# A nanobody against a Xanthomonas XVIPCD domain-containing protein

A tryptophan on a β-strand is the landmark of this site on the XVIPCD domain-containing protein of Xanthomonas campestris pv. translucens. The binder was a nanobody of 114 residues. All structures and binding outcomes here were computed, and none came from an assay.

Target sequence, possibly one domain of the protein: MHQQCVAGTQALDRQLGRSPDAASACMAASLTDLAARSGLERVDRVLLSEGGRNAQAGERVFVVQGDPKDPDHRWAQMPTDEAVHTPVAQSFERLAEFDQQQALAQTQQAAMQQEVQQQAQRQGAV

Starting nanobody: QVQLVESGGGLVQVGGSLRLSCVVSGSISDNYYAGWYRQAPGKRREMVADIADDGLAAYAGSVKGRFTISRDNAKKTSYLQMNNVKPEDTGVYYCRLQNPPIYWGQGTQVTVSS

Predicted starting complex, target first:
């Protein structure tokens, strides 16, 4: 996921006529954490907000999985200012904590499913 | 357990207005994203509008300027204000939530009559 956020941020920099810099690295890491916490499994696009009623142009940054018109799409957004100013190490530390919590939850769910299956087998065998 | 209940569907005349509501029941964090999708007869379910937890909205091109999505986080409710409706707006409208999992409502029929 991080490499996709790097690629999306680089594409965004090229579109804006920017060279990649420290803000680009901070954004890619921030967007990796955002995408993971929002339930995305991949990042297909990185976009900035267009000017409008709800936000100024470039005020928000988006990560998108799939086609925005598709019912299976996922998306998330955060303030661009926060994305570029959050230290890379802080973003990865937060992501590591989230990944550890998800792994623990999956282990607990699998253990409960195994216990239910064992009870059903015992009742069915008798 | 999270449930989505849509309301406000029905019959509306061309050029008229209708407001759809989606109420979230159950235990869910406030950082969910909400959306409205529709399925016309013989077509795939398609996005109409999405709204982030902070109220930032996005729209399908076919409804931009006519429909408005909004939310009331205190009531755990999202709304779709449909103005200047057209025959092509006819279909079943579904409430969608993205939390990490995606939740769908049962759907509410909207029929635009001439």
């Amino acid at each position: 996921m991080h490499q996709q956020c790097v690629a999306g941020t680089q594409a965004l920099d090229r579109q804006l006529g920017r060279s990649p810099d420290a803000a680009s690295a901070c954004m890619a890491a921030s967007l990796t954490d955002l995408a993971a916490r929002s339930g995305l499994e991949r990042v297909d696009r990185v976009l900035l907000s267009e000017g409008g009623r709800n936000a100024q142009a470039g005020e928000r940054v988006f990560v998108v999985q799939g086609d925005p018109k598709d019912p299976d799409h996922r998306w998330a957004q955060m303030p661009t200012d926060e994305a570029v100013h959050t230290p890379v190490a802080q973003s990865f530390e937060r992501l590591a904590e989230f990944d550890q919590q998800q792994a623990l939850a999956q282990t607990q769910q699998a253990a409960m499913q195994q216990e239910v299956q064992q009870q059903a087998q015992r009742q069915g065998a008798v | 357990q999270v449930q989505l209940v849509e309301s406000g569907g029905g019959l509306v005349q061309v050029g008229g207005s209708l407001r759809l509501s989606c109420v979230v029941s159950g235990s869910i964090s406030d950082n969910y994203y909400a959306g409205w999708y529709r399925q016309a007869p013989g077509k795939r379910r398609e996005m109409v509008a999405d709204i982030a937890d902070d109220g930032l909205a996005a729209y399908a091109g076919s409804v931009k300027g006519r429909f408005t999505i909004s939310r009331d986080n205190a009531k755990k409710t999202s709304y779709l204000q449909m103005n200047n409706v057209k025959p092509e707006d006819t279909g079943v409208y579904y409430c969608r939530l993205q939390n990490p999992p995606i939740y769908w409502g049962q759907g509410t029929q909207v029929t635009v009559s001439s």

Residues are numbered sequentially along each chain, without an antibody numbering scheme. On the target, the tryptophan was W75, in a strand that included R74, A76 and Q77. A loop carrying P71, D72 and H73 led into it, and R60 and F62 lay on another strand. At each step, a script made mutations in the best design so far, called the template.

## Step 1: Y33F

For the Y33F variant, predicted binding deteriorated. The binder's Y33, in CDR1, had rested against target W75 and A76 and hydrogen-bonded to the backbone of Q77. Phenylalanine kept the ring but lacked the hydroxyl, and the variant could not be placed reliably on the target. Losing that hydrogen bond was the likely cost.

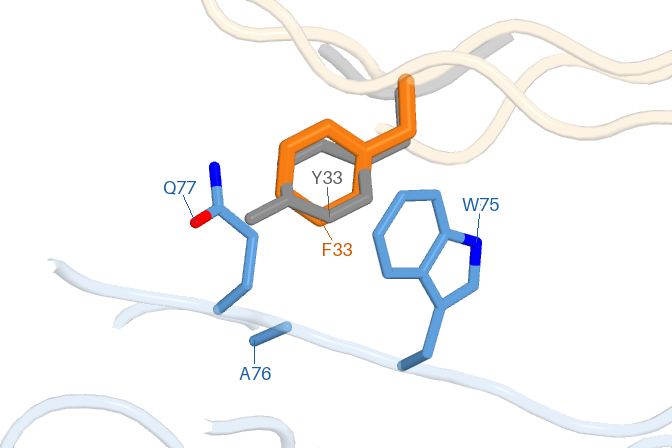
Y33F beside target W75, A76 and Q77, with the old side chain in gray, the new one in orange and target residues in blue. Dashes in these pictures mark polar contacts in a single prediction; the text counts only contacts that most of the models share.

## Step 2: A52H

Checked in silico, A52H looked like a large downgrade. The binder's A52, in CDR2, had fitted its methyl group against target W75 and Q77. With histidine, no dependable binding arrangement emerged. The space may have been too tight for a bulky, polar ring.

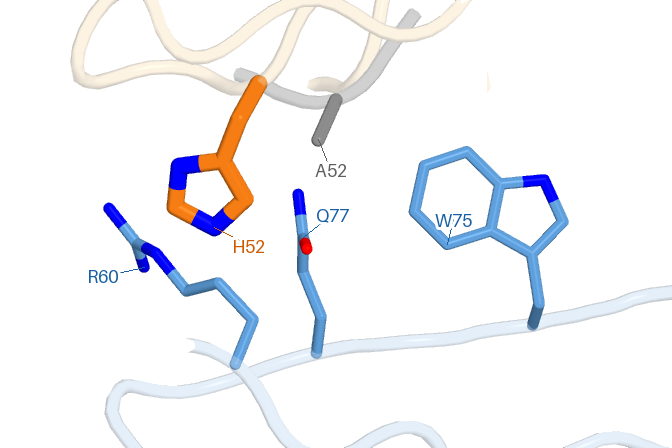
A52H with target R60, W75 and Q77.

## Step 3: R96F

The predicted effect of R96F on binding was a severe reduction. From CDR3, the binder's R96 had hydrogen-bonded to the backbone of target P71 and H73 and leaned on H73. Arginine is well suited to reaching backbone carbonyls, whereas a phenylalanine side chain has no hydrogen-bond donors. That probably explained why the variant's position on the target became uncertain.

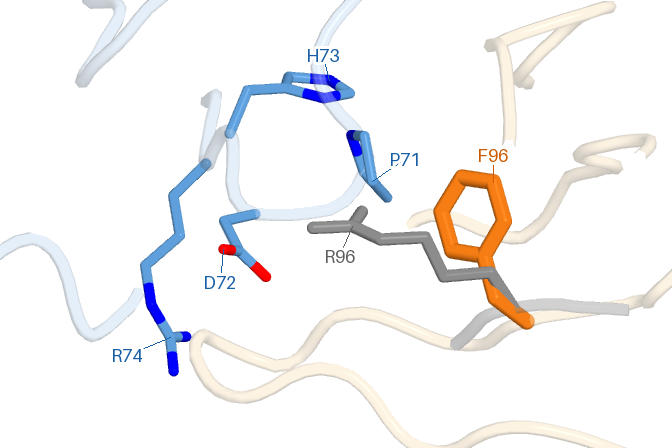
R96F laid onto the earlier design's pose, with target P71, D72, H73 and R74.

## Step 4: D54S

D54S was a regression from the template in computed binding. The binder's D54, in CDR2, had formed a salt bridge with target R60 and a hydrogen bond with Q77. Serine is shorter and uncharged, so it could not replace the salt bridge. The modelled complex was too uncertain to show new contacts, but the result suggested that the charge pair mattered.

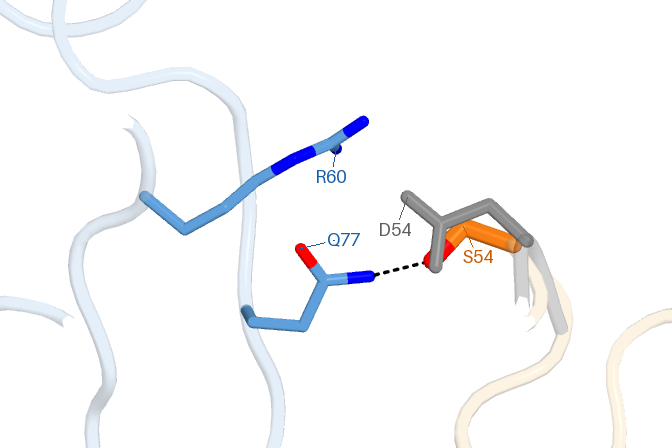
D54S with target R60 and Q77.

## Step 5: A57T

With A57T, binding was predicted to stay about the same. The binder's A57, in CDR2, had only grazed target N54, and threonine made a hydrogen bond to it. A polar contact at the rim of an interface competes with water, which may be why this one brought no clear gain. The template kept its alanine.

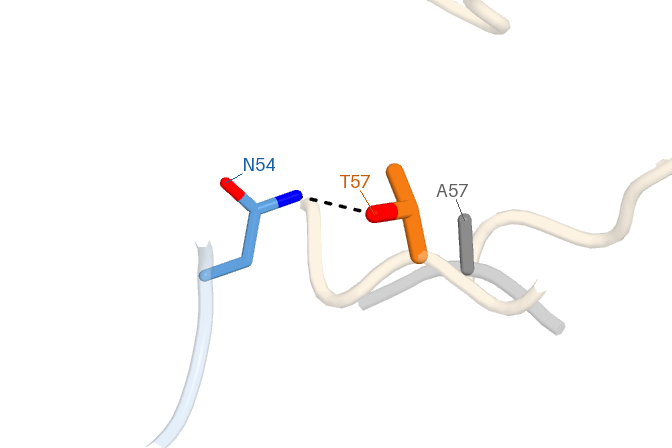
A57T with target N54.

## Step 6: Y33I + A52G + N99D

In silico, Y33I + A52G + N99D looked like a major downgrade. Isoleucine removed the binder ring and hydroxyl that had engaged target W75, A76 and Q77, and glycine removed the methyl against W75 and Q77. Aspartate put a charge in CDR3, where the binder's N99 had brushed target S38. No trustworthy complex was found, and the damage could not be assigned to any one mutation.

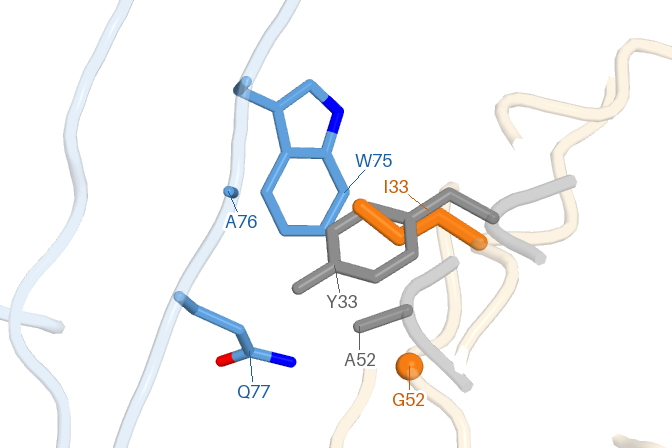
Y33I + A52G with target W75, A76 and Q77.

## Step 7: A58L

The effect of A58L, judged against the template, was an improvement in predicted binding. The binder's A58, in CDR2, had made no lasting contact with the target. Leucine reached both target F62 and W75, and covering those aromatic side chains with a nonpolar group plausibly supplied the gain. This variant became the template.

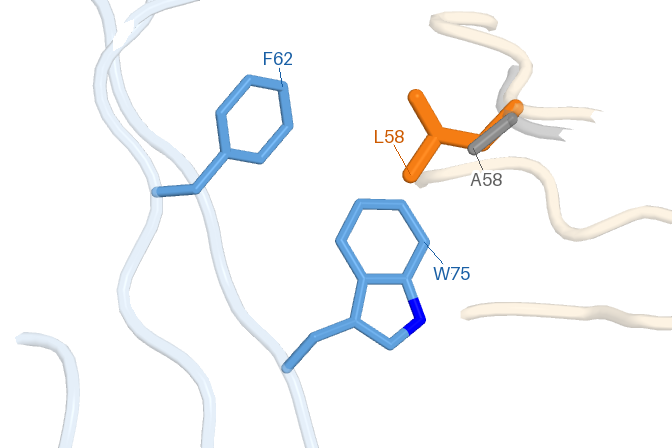
A58L with target F62 and W75.

## Step 8: D50E

D50E brought essentially no change in computed binding. In the template, the binder's D50, in CDR2, hydrogen-bonded to target H73 and lay against W75. The longer glutamate kept both interactions and added a hydrogen bond to W75. Its extra flexibility may have offset that bond, though the contacts alone did not settle the matter. Aspartate stayed.

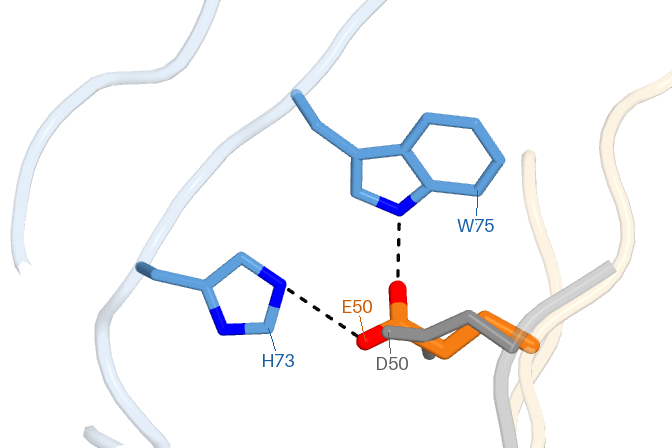
D50E with target H73 and W75.

## Step 9: L56R

For the L56R variant, the prediction was weaker binding. The binder's L56, in CDR2, had lain against target N54, R60, F62 and Q77. Arginine touched target S49, R60 and F62 and formed a salt bridge with E59, but it also brought a positive charge close to R60.

Elsewhere, binder M47 gained contact with target P68, and binder D50 gained a hydrogen bond to W75. However, the framework's Y37 and R45 lost target P71, and Y37 lost H73 too. Repulsion and a shifted fit seemed to outweigh the new salt bridge, and the mutation was dropped.

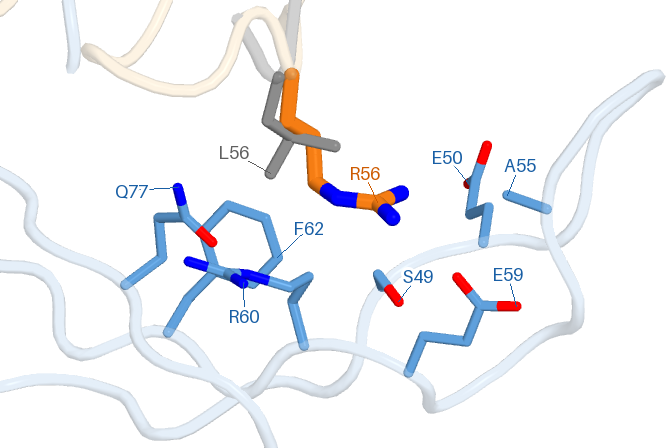
L56R with nearby target residues, including S49, E59, R60, F62 and Q77.

## Step 10: R96E

When modelled, R96E looked like a steep downgrade. The binder's R96 had been hydrogen-bonding to the backbone of target P71 and H73, and with glutamate the complex could no longer be defined with confidence. Like phenylalanine, a carboxylate cannot donate to backbone carbonyls, so both results pointed to a need for a donor here. The negative charge may also have sat poorly near target D72.

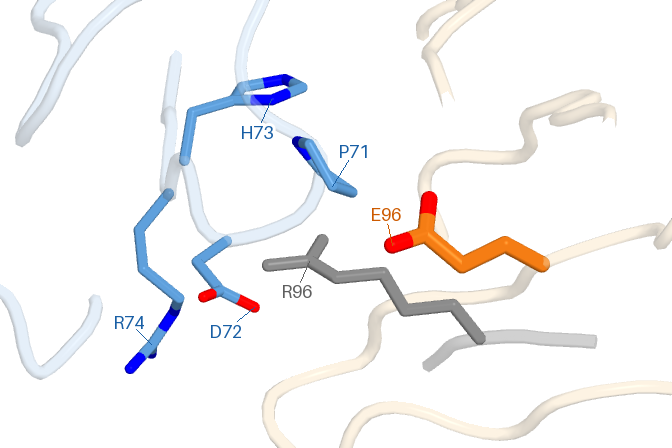
R96E with target P71, D72, H73 and R74.

## Step 11: I102N

The computed effect of I102N was a large reduction in binding. The binder's I102, in CDR3, had pressed against target R74, and asparagine replaced that contact with a hydrogen bond. Binder P100 also lost touch with target S38 and G39, as did binder L56 with target N54. An arginine offers a long hydrocarbon stem as well as a charged tip, and R74 appeared to be better served here by a nonpolar neighbour.

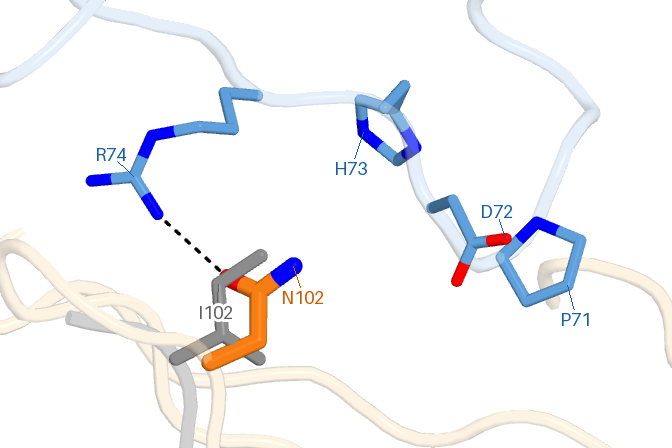
I102N with target P71, D72, H73 and R74.

## Step 12: Y33P

Y33P fell behind the template in predicted binding. Proline still touched target W75, but lost the tyrosine's contact with A76 and its hydrogen bond to the Q77 backbone. In CDR3, binder P100 lost target S38 and G39 along with its backbone hydrogen bond to R74. As with phenylalanine, a side chain without the hydroxyl seemed an inadequate substitute, and proline may also have reshaped the binder's loops.

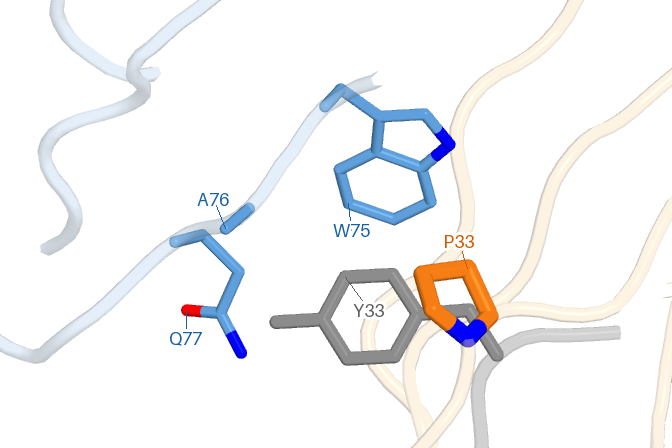
Y33P with target W75, A76 and Q77.

## Step 13: A52V + Y59I + I102L

For A52V + Y59I + I102L, binding was expected to deteriorate. Binder V52 touched target F62 and Q77, where alanine had touched W75 and Q77, and it made a backbone hydrogen bond to Q77. Binder I59 lost the tyrosine's faint contact with target N54, and binder L102 lay against target D72 instead of R74.

The surroundings rearranged too. Binder D54 lost its bonds to target R60 and Q77, while binder D53 took over the salt bridge. Binder Y33 gained contact with target Q77, W104 hydrogen-bonded to target D72, and L56 left target N54. Valine might have crowded CDR2, but no mutation was isolated. All were set aside.

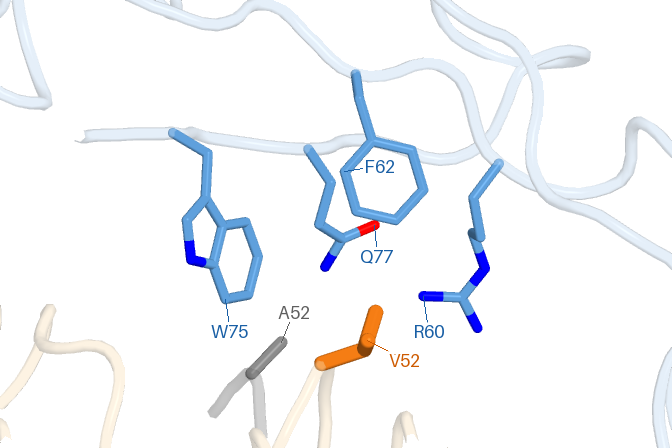
A52V with target R60, F62, W75 and Q77.

## Step 14: L56F

Checked computationally, L56F looked like an upgrade. Phenylalanine kept the leucine's contacts with target R60, F62 and Q77 and gave up N54. Binder Y33 gained contact with target Q77, while binder A52 lost W75 and binder P100 lost target S38.

The gain probably lay in the quality of the fit. An aromatic ring can sit favorably against both another ring and an arginine, without the like charge that L56R had introduced. F56 joined L58 in the template.

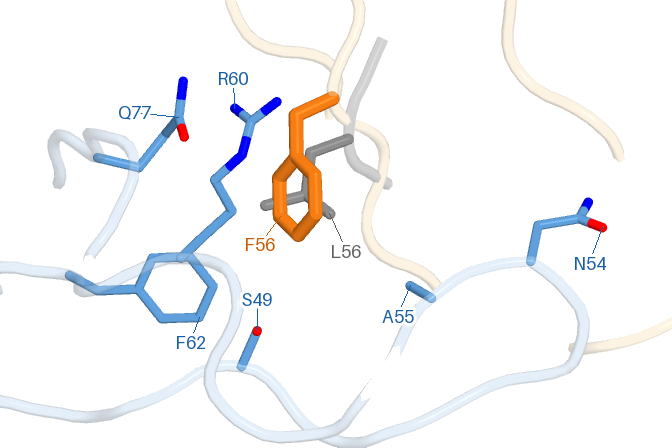
L56F with target S49, N54, A55, R60, F62 and Q77.

## Step 15: A52D

Judged against the template, A52D sharply reduced predicted binding. The binder's A52 had by now touched only target Q77, whereas aspartate touched W75 and Q77 and hydrogen-bonded to Q77. Its neighbours lost out: binder Y33 and F56 stopped resting against Q77, and binder D54 lost its hydrogen bond to it. A salt bridge appeared between binder K64 and target E50.

Aspartate seemed to disturb the arrangement around Q77 while placing a charge in a cramped spot. As with histidine, a larger and more polar side chain apparently did not suit this position.

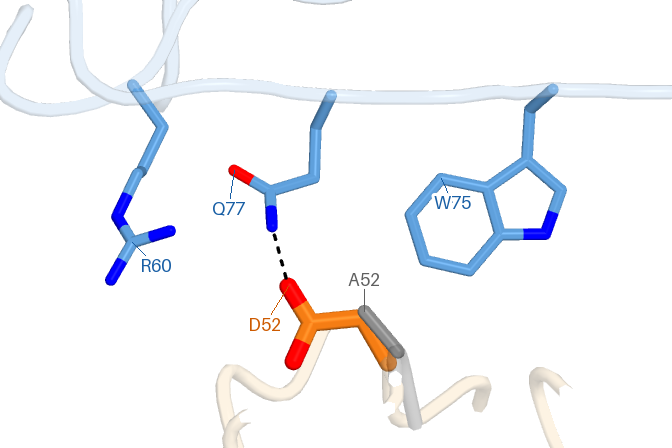
A52D with target R60, W75 and Q77.

## Step 16: Y33T + D54T + I102E

Y33T + D54T + I102E was a large regression in computed binding. The mutations removed the binder tyrosine that had spanned target W75 to Q77, the aspartate paired with target R60, and the isoleucine then lying against target D72 and R74. No convincing bound arrangement remained. Each position had already been sensitive to single mutations, so any or all could have contributed.

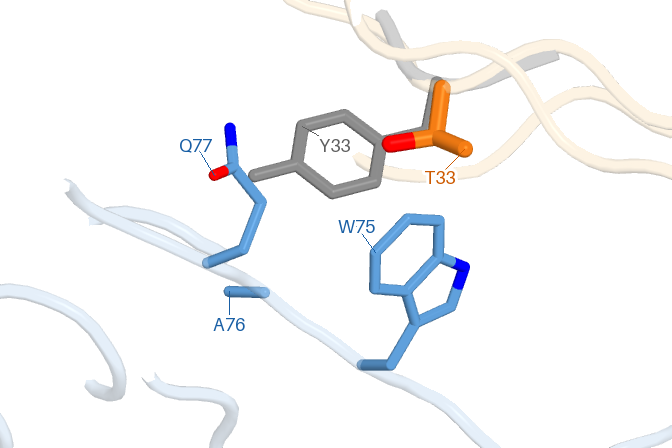
Y33T laid onto the earlier design's pose, with target W75, A76 and Q77.

## Step 17: A57T + N99G + I102L

For A57T + N99G + I102L, predicted binding improved. Binder position 57 made no steady target contact before or after. The binder's N99 had made none either, but G99 formed a backbone hydrogen bond to target R74, perhaps because glycine let CDR3 bend more freely. Binder L102 kept the isoleucine's contacts with target D72 and R74.

The new backbone bond was a plausible contributor, but the credit belonged to the combination. A57T had been neutral on an earlier template, and neither of the other mutations was tried alone. This variant became the template.

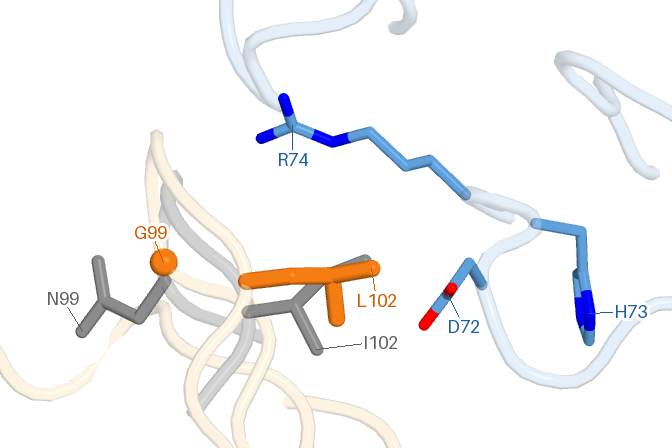
N99G + I102L with target D72, H73 and R74.

## The best design

The best design carried L56F + A57T + A58L + N99G + I102L. It was predicted to bind far better than the starting nanobody, and its interface was modelled with confidence.

Final nanobody: QVQLVESGGGLVQVGGSLRLSCVVSGSISDNYYAGWYRQAPGKRREMVADIADDGFTLYAGSVKGRFTISRDNAKKTSYLQMNNVKPEDTGVYYCRLQGPPLYWGQGTQVTVSS

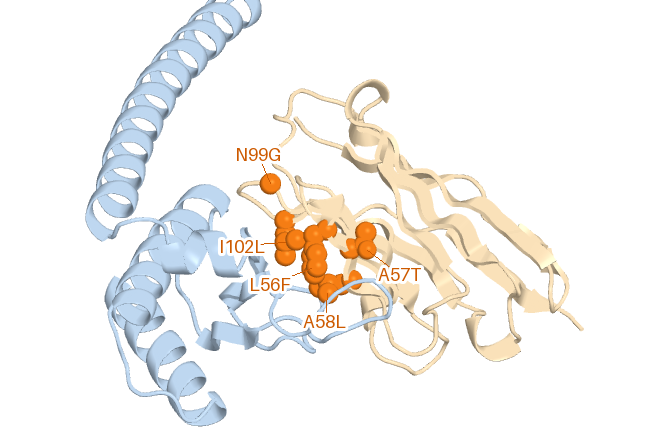
The whole final complex, with the target in pale blue, the binder in pale orange and the side chains that differ from the start as orange spheres.

## What this target wants

Around target W75 and F62, the predictions favored nonpolar cover: leucine at binder position 58 and phenylalanine at 56, with the small alanine retained at 52. They also favored keeping binder Y33 for its ring and its bond to the target Q77 backbone, D54 for its pairing with target R60, and R96 for its bonds to the backbone of target P71 and H73.

Along target R74, the favored design combined backbone hydrogen bonds from binder G99 and P100 with a branched, nonpolar side chain at 102. Binder Q98 bonded to the target W75 backbone, and the framework's Y37, R45 and W104 rested against target P71, although these were never varied. Binder position 50 accepted either acid, and 57 accepted alanine or threonine.

The predictions argued against replacing binder Y33, D54 or R96, and against larger polar groups at 52, a positive charge at 56 or a polar side chain at 102. A new hydrogen bond or salt bridge did not pay when it came at the expense of the surrounding fit.